# Tuning a minibinder against a nuclear transport factor 2 family protein

Target, a nuclear transport factor 2 family protein from Lysobacter: MKKQTEMLMNELLGFAEKMLGEHGEFHPFGGYLKPSGAVVHVGVQSNRESETAQQKIDVMVESFKQLAAQKKAIAFGVVADVKLPQADGGKGDAIKFLLEHQGGYCAEVFFRYEVDDGDVEITDTIAQQGEPLFFTTTH

Starting binder, an 80-residue miniprotein: MSKEELEERAKKIKEEVKKEMEKRGSKKKISILYIDIDKGEVYDEVVTAEDLLQILTSNEGISPELLIFMFRLIYFLLKQ

Here is the predicted structure of the unmutated complex.
């Protein structure tokens, strides 16, 4: 269901924008829809000294696979602050989503953004085919 | 950023959350989960902002980074 997945994405996007506006950054986080349609926001705790953004993403992916197998979620989103190549040859800021719905919808969505005095402006949206990660039975 | 700087930021955000709860009420329901990488534990609850704040302050194992995330998220959801 694309509509449910976009509802989840929009909830997570709102929080990412808040974090960017207030702190200038955010560490990878995510969320999921329960079968009831309720949104759960997901953070990652680590006491590891050298934890990377990719390590946080990897832990979320594994945990989300288990939530899917337990039938506790019908859609997932993983959110990261990334750099994307631009037409001028440089790189710019973007919010990246990995999105998957149990019905087979899979997308990667990027929101290019700029921050001006605590205000976040989305300047472009790029959506492309994603790969299934969470609702597979094969590893 | 040092652990001490993260702890101080978390305390400031916690105070902002307390002020916002006074304005908007503490009974708003919030659904939040977190993942503990080292323990492999997942916590999923639907709670009031007040209950969640109590859970976060009574759990000494929560990193300052996760506290910042959780307090800022409570604040964000209270403002909706």
């Amino acid at each position: 269901m694309k509509k449910q997945t976009e509802m989840l994405m929009n909830e997570l996007l709102g929080f990412a924008e808040k974090m960017l506006g207030e702190h200038g950054e955010f560490h990878p986080f995510g969320g999921y829809l329960k079968p009831s349609g309720a949104v759960v926001h997901v953070g990652v705790q680590s006491n590891r000294e050298s934890e990377t953004a990719q390590q946080k993403i990897d832990v979320m992916v594994e945990s989300f696979k288990q939530l899917a197998a337990q039938k506790k979620a019908i859609a997932f989103g993983v959110v990261a602050d990334v750099k994307l190549p631009q037409a001028d040859g440089g790189k710019g800021d973007a919010i990246k989503f990995l999105l998957e719905h149990q019905g087979g919808y899979c997308a990667e969505v990027f929101f290019r953004y700029e921050v001006d005095d605590g205000d976040v402006e989305i300047t472009d949206t790029i959506a492309q085919q994603g790969e299934p990660l969470f609702f597979t039975t094969t590893h | 950023m040092s652990k001490e700087e993260l702890e101080e930021r978390a305390k400031k955000i916690k105070e902002e959350v307390k002020k916002e709860m006074e304005k908007r009420g503490s009974k708003k329901k919030i659904s939040i989960l977190y993942i503990d990488i080292d323990k492999g534990e997942v916590y999923d609850e639907v709670v009031t902002a007040e209950d969640l704040l109590q859970i976060l302050t009574s759990n000494e194992g929560i990193s300052p980074e996760l506290l910042i995330f959780m307090f800022r998220l409570i604040y964000f959801l209270l403002k909706q």

The site has two main parts. The binder's strand 1 pairs with the target strand running from H41 to Q45, while its helix 3 lies across target F15, M19 and F29, near the polar K18, E22, H23 and H27.

Every structure and binding change here is a computational prediction, not an experimental observation. Each round mutates the best design so far, the incumbent, and is compared with it.

## Helix 3 and the histidine rim

The first mutation is F to M at position 69, in helix 3, where the binder's ring rests against target F15, F29, V42 and G43. With methionine in place, predicted binding is about the same as for the incumbent, which stays. M69 keeps only F15 and F29, so a flexible hydrophobic chain seems an adequate substitute.

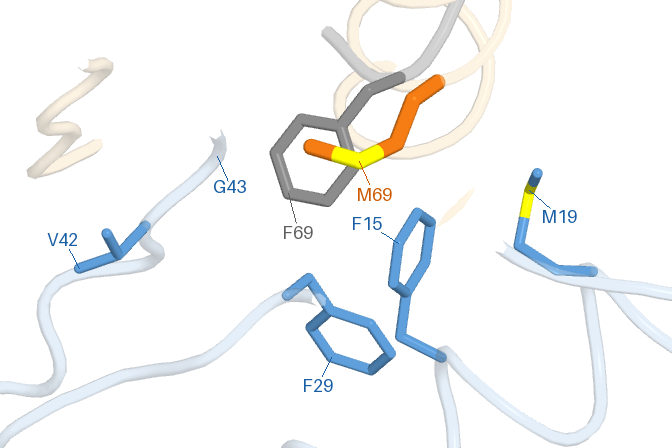
F to M at position 69 near target F15, M19, F29, V42 and G43, with the old side chain gray, the new one orange and target residues blue. These views use one predicted model apiece and draw its polar contacts as dashes; only those that persist from model to model count as bonds in the text.

Next comes R to E at position 9, in helix 1, where the arginine leans on target H23. The mutation spares predicted affinity and is not adopted. E9 finds no lasting partner, and binder R72 loses its salt bridge to target E22, suggesting that this design depends little on either interaction.

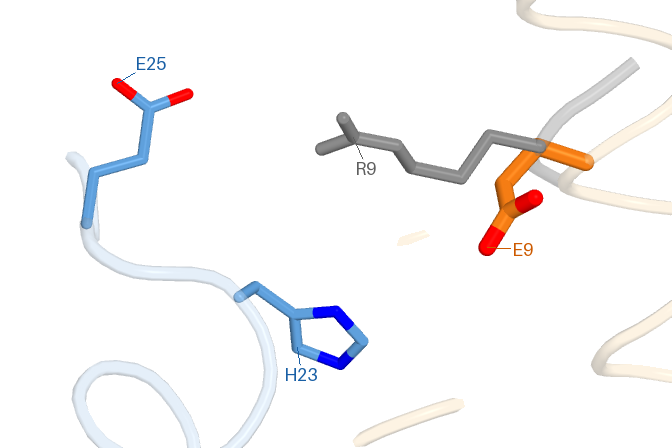
R to E at position 9, with target H23 and E25.

Round 3 tries E to S at position 65, in helix 3. The glutamate touches target H27 and forms a salt bridge with target K56, but sits near the like charge of target E51. The serine variant matches the incumbent in computed binding and is set aside. S65 hydrogen-bonds to H27; losing an attraction and a repulsion together may roughly cancel.

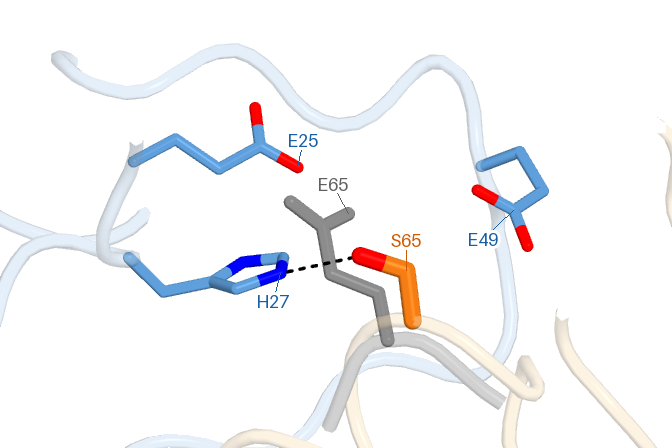
E to S at position 65, with the old binder laid onto the new pose and target E25, H27 and E49 drawn.

## The paired strands

Round 4 combines I to S at position 13, I to L at position 32 and D to N at position 36. I13, in helix 1, grazes target H23. In strand 1, I32 brushes target V40 and H41, and D36 hydrogen-bonds to target Q45. Basically, the trio pushes predicted binding downward, and it is dropped. S13 has no steady contact, L32 meets target H41 and V42, and N36 keeps the bond to Q45. These contacts neither explain the decline nor single out a cause.

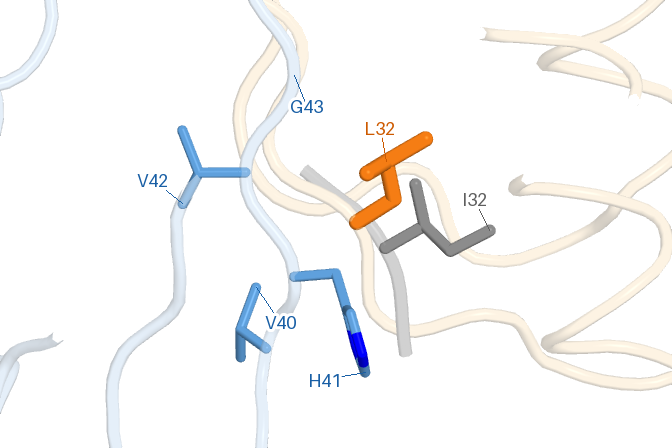
I to L at position 32, with target V40, H41, V42 and G43.

Along the same strand lies L to M at position 33. The leucine forms backbone hydrogen bonds with target H41 and G43 and rests its side chain on target V42. The modelled complex is likely much tighter with methionine, and this design becomes the incumbent. M33 retains those contacts and also reaches target L67, while binder I37 gains target E51 and K56. The longer, unbranched chain probably fills hydrophobic space that leucine cannot reach.

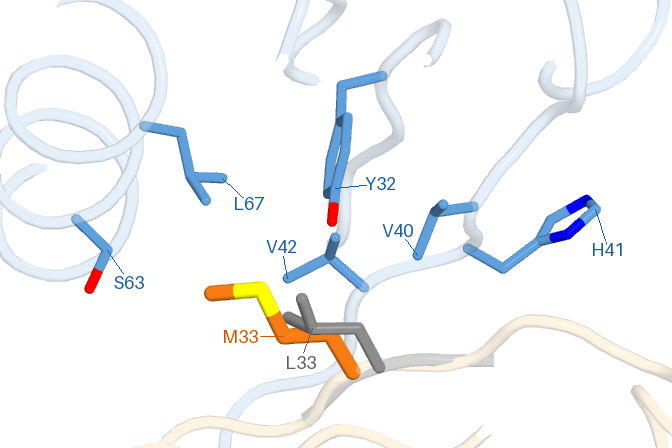
L to M at position 33, with target Y32, V40, H41, V42, S63 and L67.

## Helix 3 along the target's helix and strand

Round 6 makes F to H at position 76, late in helix 3, where the ring covers target G14 and F15. With histidine in place, expected binding is about the same, so the incumbent stands. H76 stays against F15 and hydrogen-bonds to target E11, which may compensate for a smaller, more polar ring.

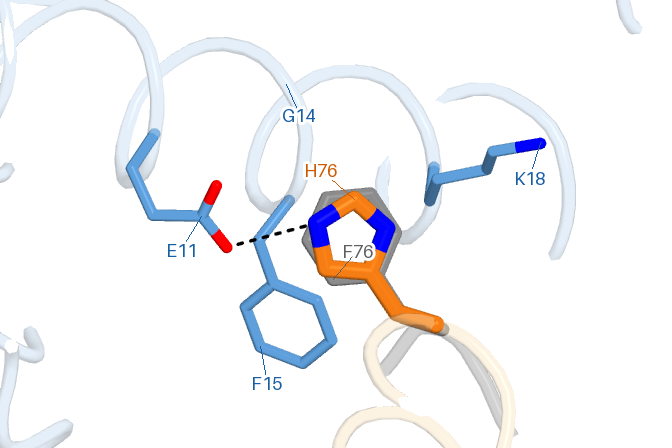
F to H at position 76, with target E11, G14, F15 and K18.

The same ring over target G14 and F15 is replaced in round 7, by F to I at position 76. The mutation severely compromises predicted affinity and is discarded. I76 touches target F15 and K18 but not G14, and binder Q80 loses its hydrogen bond to target E11. Since histidine is tolerated, shape probably matters more than hydrophobicity: a flat ring can lie close to the surface beside a glycine, whereas a branched chain fits awkwardly.

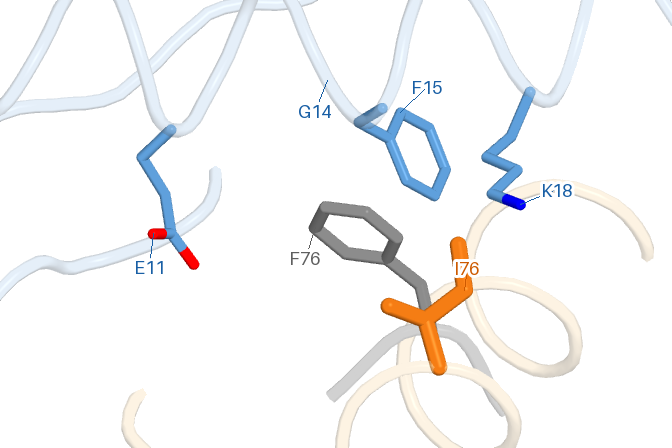
F to I at position 76, with target E11, G14, F15 and K18.

One turn earlier comes R to L at position 72. The arginine lies across target F15 and M19, forms a salt bridge with E22 and hydrogen-bonds to H23, but approaches the target's positive K18. The binder carrying leucine outperforms the incumbent in predicted binding and replaces it. L72 keeps contact with F15, M19 and E22, and binder R9 now bonds to the backbone of target H23. Covering this hydrophobic patch without a charge near K18 is apparently worth more than the exposed salt bridge.

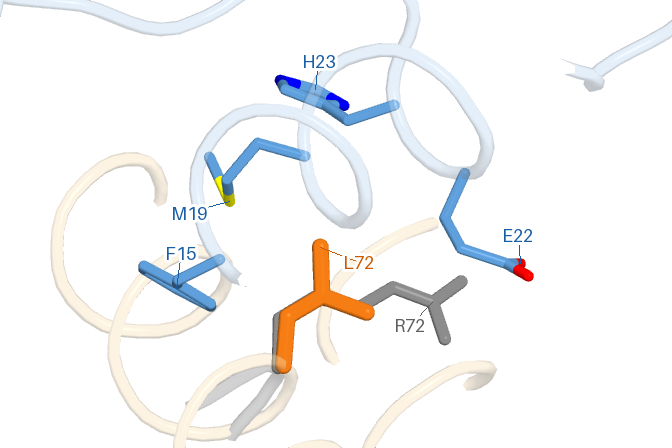
R to L at position 72, with target F15, M19, E22 and H23.

Round 9 tests L to Y at position 66, where helix 3 meets target G43 and Q45. Basically, tyrosine pushes computed binding sharply downward, and leucine stays. Y66 adds target V44, but binder Y34 loses target G43 and binder D36 loses its bond to target Q45. The large ring may crowd the neighbouring strand contacts.

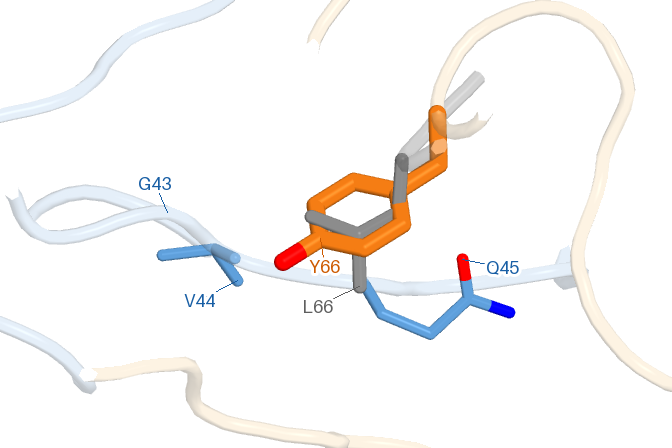
L to Y at position 66, with target G43, V44 and Q45.

Round 10 joins D to S at position 38, I to L at position 68 and F to M at position 69. D38, in the loop after strand 1, bonds to the backbone of target N47 and forms a salt bridge with target R48. I68 touches target H23, and F69 sits among target F15, F29, V42 and G43. The predicted complex is likely much looser, so the set is dropped. S38 bonds to N47 without the salt bridge, L68 keeps H23, and M69 touches only target F15 and M19. The lost charge pair is a plausible cause, but it is not isolated, and methionine's earlier tolerance was in a different design.

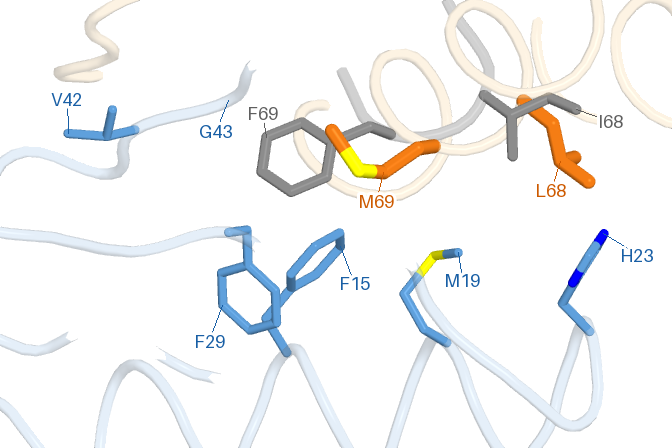
F to M at position 69 and I to L at position 68, with target F15, M19, H23, F29, V42 and G43.

Round 11 returns to the leucine against target G43 and Q45, with L to E at position 66. With glutamate in place, predicted binding is far weaker, and the incumbent remains. E66 gains a hydrogen bond to target H27 and a salt bridge with target K56, but leaves G43, while binder R9 loses target H23. The new bonds may not repay the cost of partly burying a charge. Taken with tyrosine, this suggests a spot for a medium-sized hydrophobic residue.

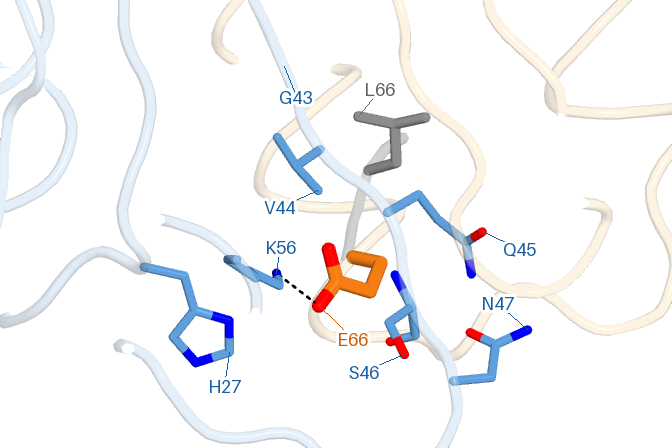
L to E at position 66, with target H27, G43, V44, Q45, S46, N47 and K56.

## The hydrophobic patches and their borders

Back in strand 1 is I to Q at position 35. The isoleucine pairs through its backbone with target G43 and Q45, and its side chain nestles against target V59, M60 and S63. The mutation greatly compromises modelled affinity and is not kept. Q35 preserves the pairing, touches target V44 and V59 and hydrogen-bonds to target S63, but loses M60. A polar amide is probably a poor filling for this largely hydrophobic recess.

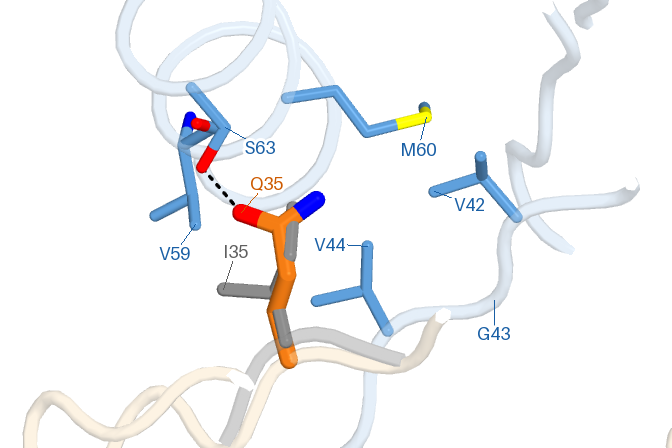
I to Q at position 35, with target V42, G43, V44, V59, M60 and S63.

Round 13 makes R to F at position 9, whose arginine now hydrogen-bonds to both the backbone and side chain of target H23. The phenylalanine variant underperforms the incumbent in predicted binding and is set aside. F9 lies against target E22 and H23 but cannot supply those bonds. They may matter now, whereas the arginine that glutamate replaced in round 2 merely leaned on H23.

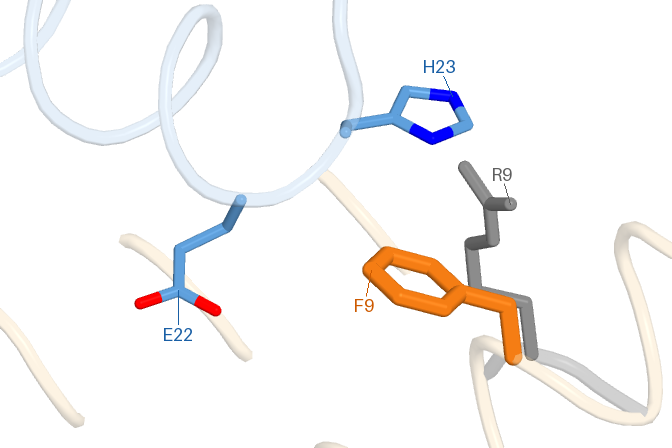
R to F at position 9, with target E22 and H23.

Round 14 brings M to W at position 1, I to L at position 37 and S to E at position 63, all in loops. M1 skims target H23. I37 touches target V44, S46, E51, K56 and V59, and binder S63 contacts target Q45. Basically, these mutations push expected binding far downward, and none is retained. W1 only brushes target H23 and E25, L37 loses V44 and K56, and E63 adds target N47. A poorer fit at position 37 could contribute, though the effects cannot be separated.

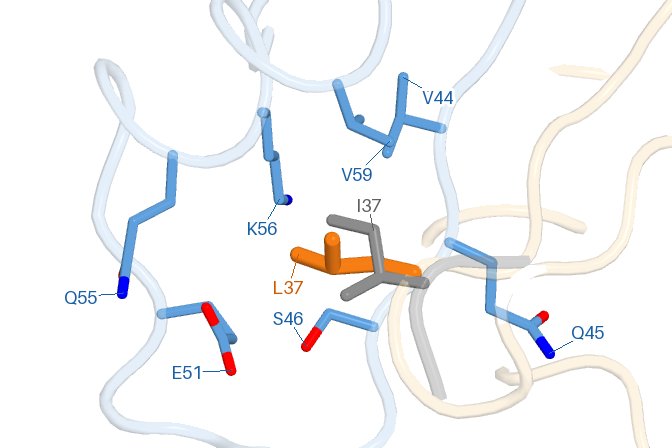
I to L at position 37, with target V44, Q45, S46, E51, Q55, K56 and V59.

Round 15 tries F to N at position 69, replacing the ring among target F15, F29, V42 and G43. The computed complex is likely far looser, and phenylalanine stays. N69 leaves all of these and touches only target M19. Unlike methionine, asparagine seems too short and polar to fill the pocket.

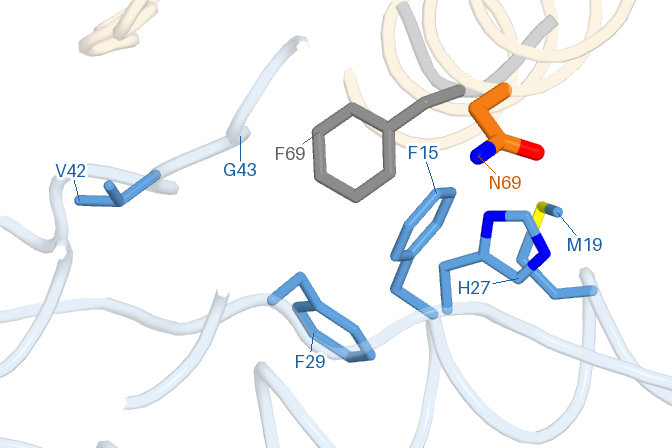
F to N at position 69, with target F15, M19, H27, F29, V42 and G43.

Round 16 combines I to T at position 37, E to Y at position 65 and K to Q at position 79. I37 lies among target V44, S46, E51, K56 and V59. In helix 3, E65 now only grazes target H27, and K79 has no steady partner. With these mutations in place, predicted binding is stronger, making this the incumbent. T37 keeps V59 and hydrogen-bonds to target R48, E51 and the backbone of Q45. Y65 spreads over target M19, H23 and H27 and bonds to the H27 backbone, while Q79 just reaches target K18. The hydroxyl and the ring both plausibly suit their surroundings, but no single mutation can be credited.

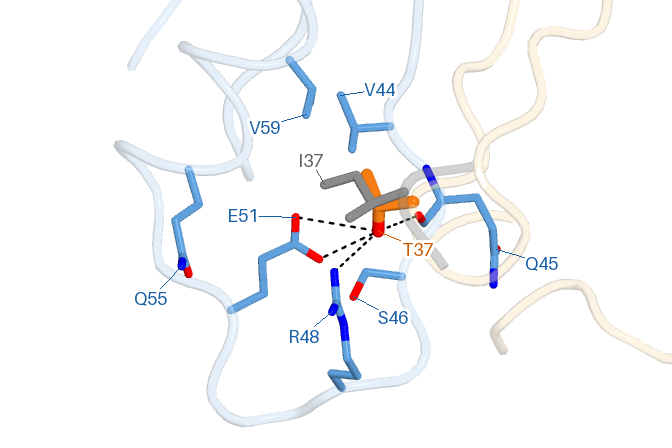
I to T at position 37, with target V44, Q45, S46, R48, E51, Q55 and V59.

Round 17 makes F to Q at position 69, whose ring now touches target F15, M19, F29 and G43. The mutation heavily compromises predicted affinity, leaving the incumbent in place. Q69 keeps F15 and M19, reaches target F26 and H27 and bonds to the H27 backbone, but abandons F29 and G43. Glutamine is about as long as methionine, so polarity is the likelier problem.

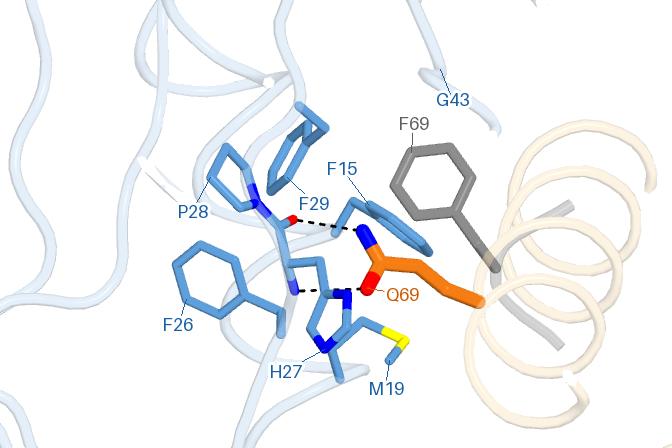
F to Q at position 69, with target F15, M19, F26, H27, P28, F29 and G43.

## The interface as a whole

The best design comes from round 16 and carries M33, T37, Y65, L72 and Q79. It is predicted to bind far better than the starting binder, with a confidently modelled interface.

Final binder: MSKEELEERAKKIKEEVKKEMEKRGSKKKISIMYIDTDKGEVYDEVVTAEDLLQILTSNEGISPYLLIFMFLLIYFLLQQ

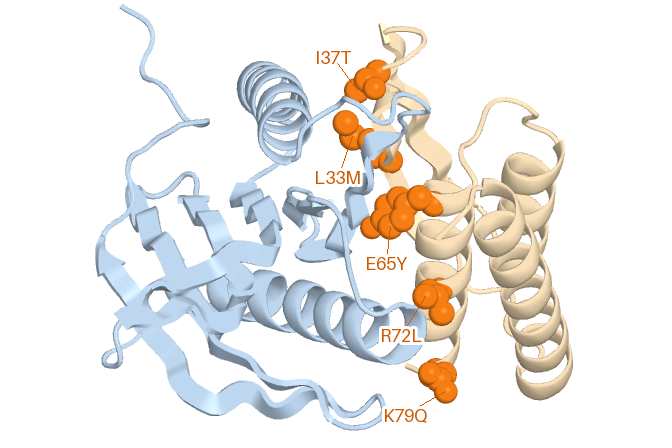
The final complex, with the target pale blue, the binder pale orange and side chains that differ from the start as orange spheres.

The predictions favor a binder strand paired with target H41, G43 and Q45 and anchored by hydrophobic side chains: methionine at position 33 reaching target L67, and isoleucine at 35 against target V59 and M60. On helix 3, they favor leucine at 66, a large nonpolar residue at 69 against target F15 and F29, leucine over arginine at 72, and a flat ring at 76 beside target G14.

Hydrogen bonds appear most useful around the border, as with binder R9 at target H23. Binder T37, D38 and Y65 also fit there, though the evidence for each comes from combined mutations. The predictions argue against amides at 35 and 69, glutamate or tyrosine at 66, and isoleucine at 76. At this site, an extra hydrogen bond is seldom expected to make up for a poorly filled hydrophobic pocket.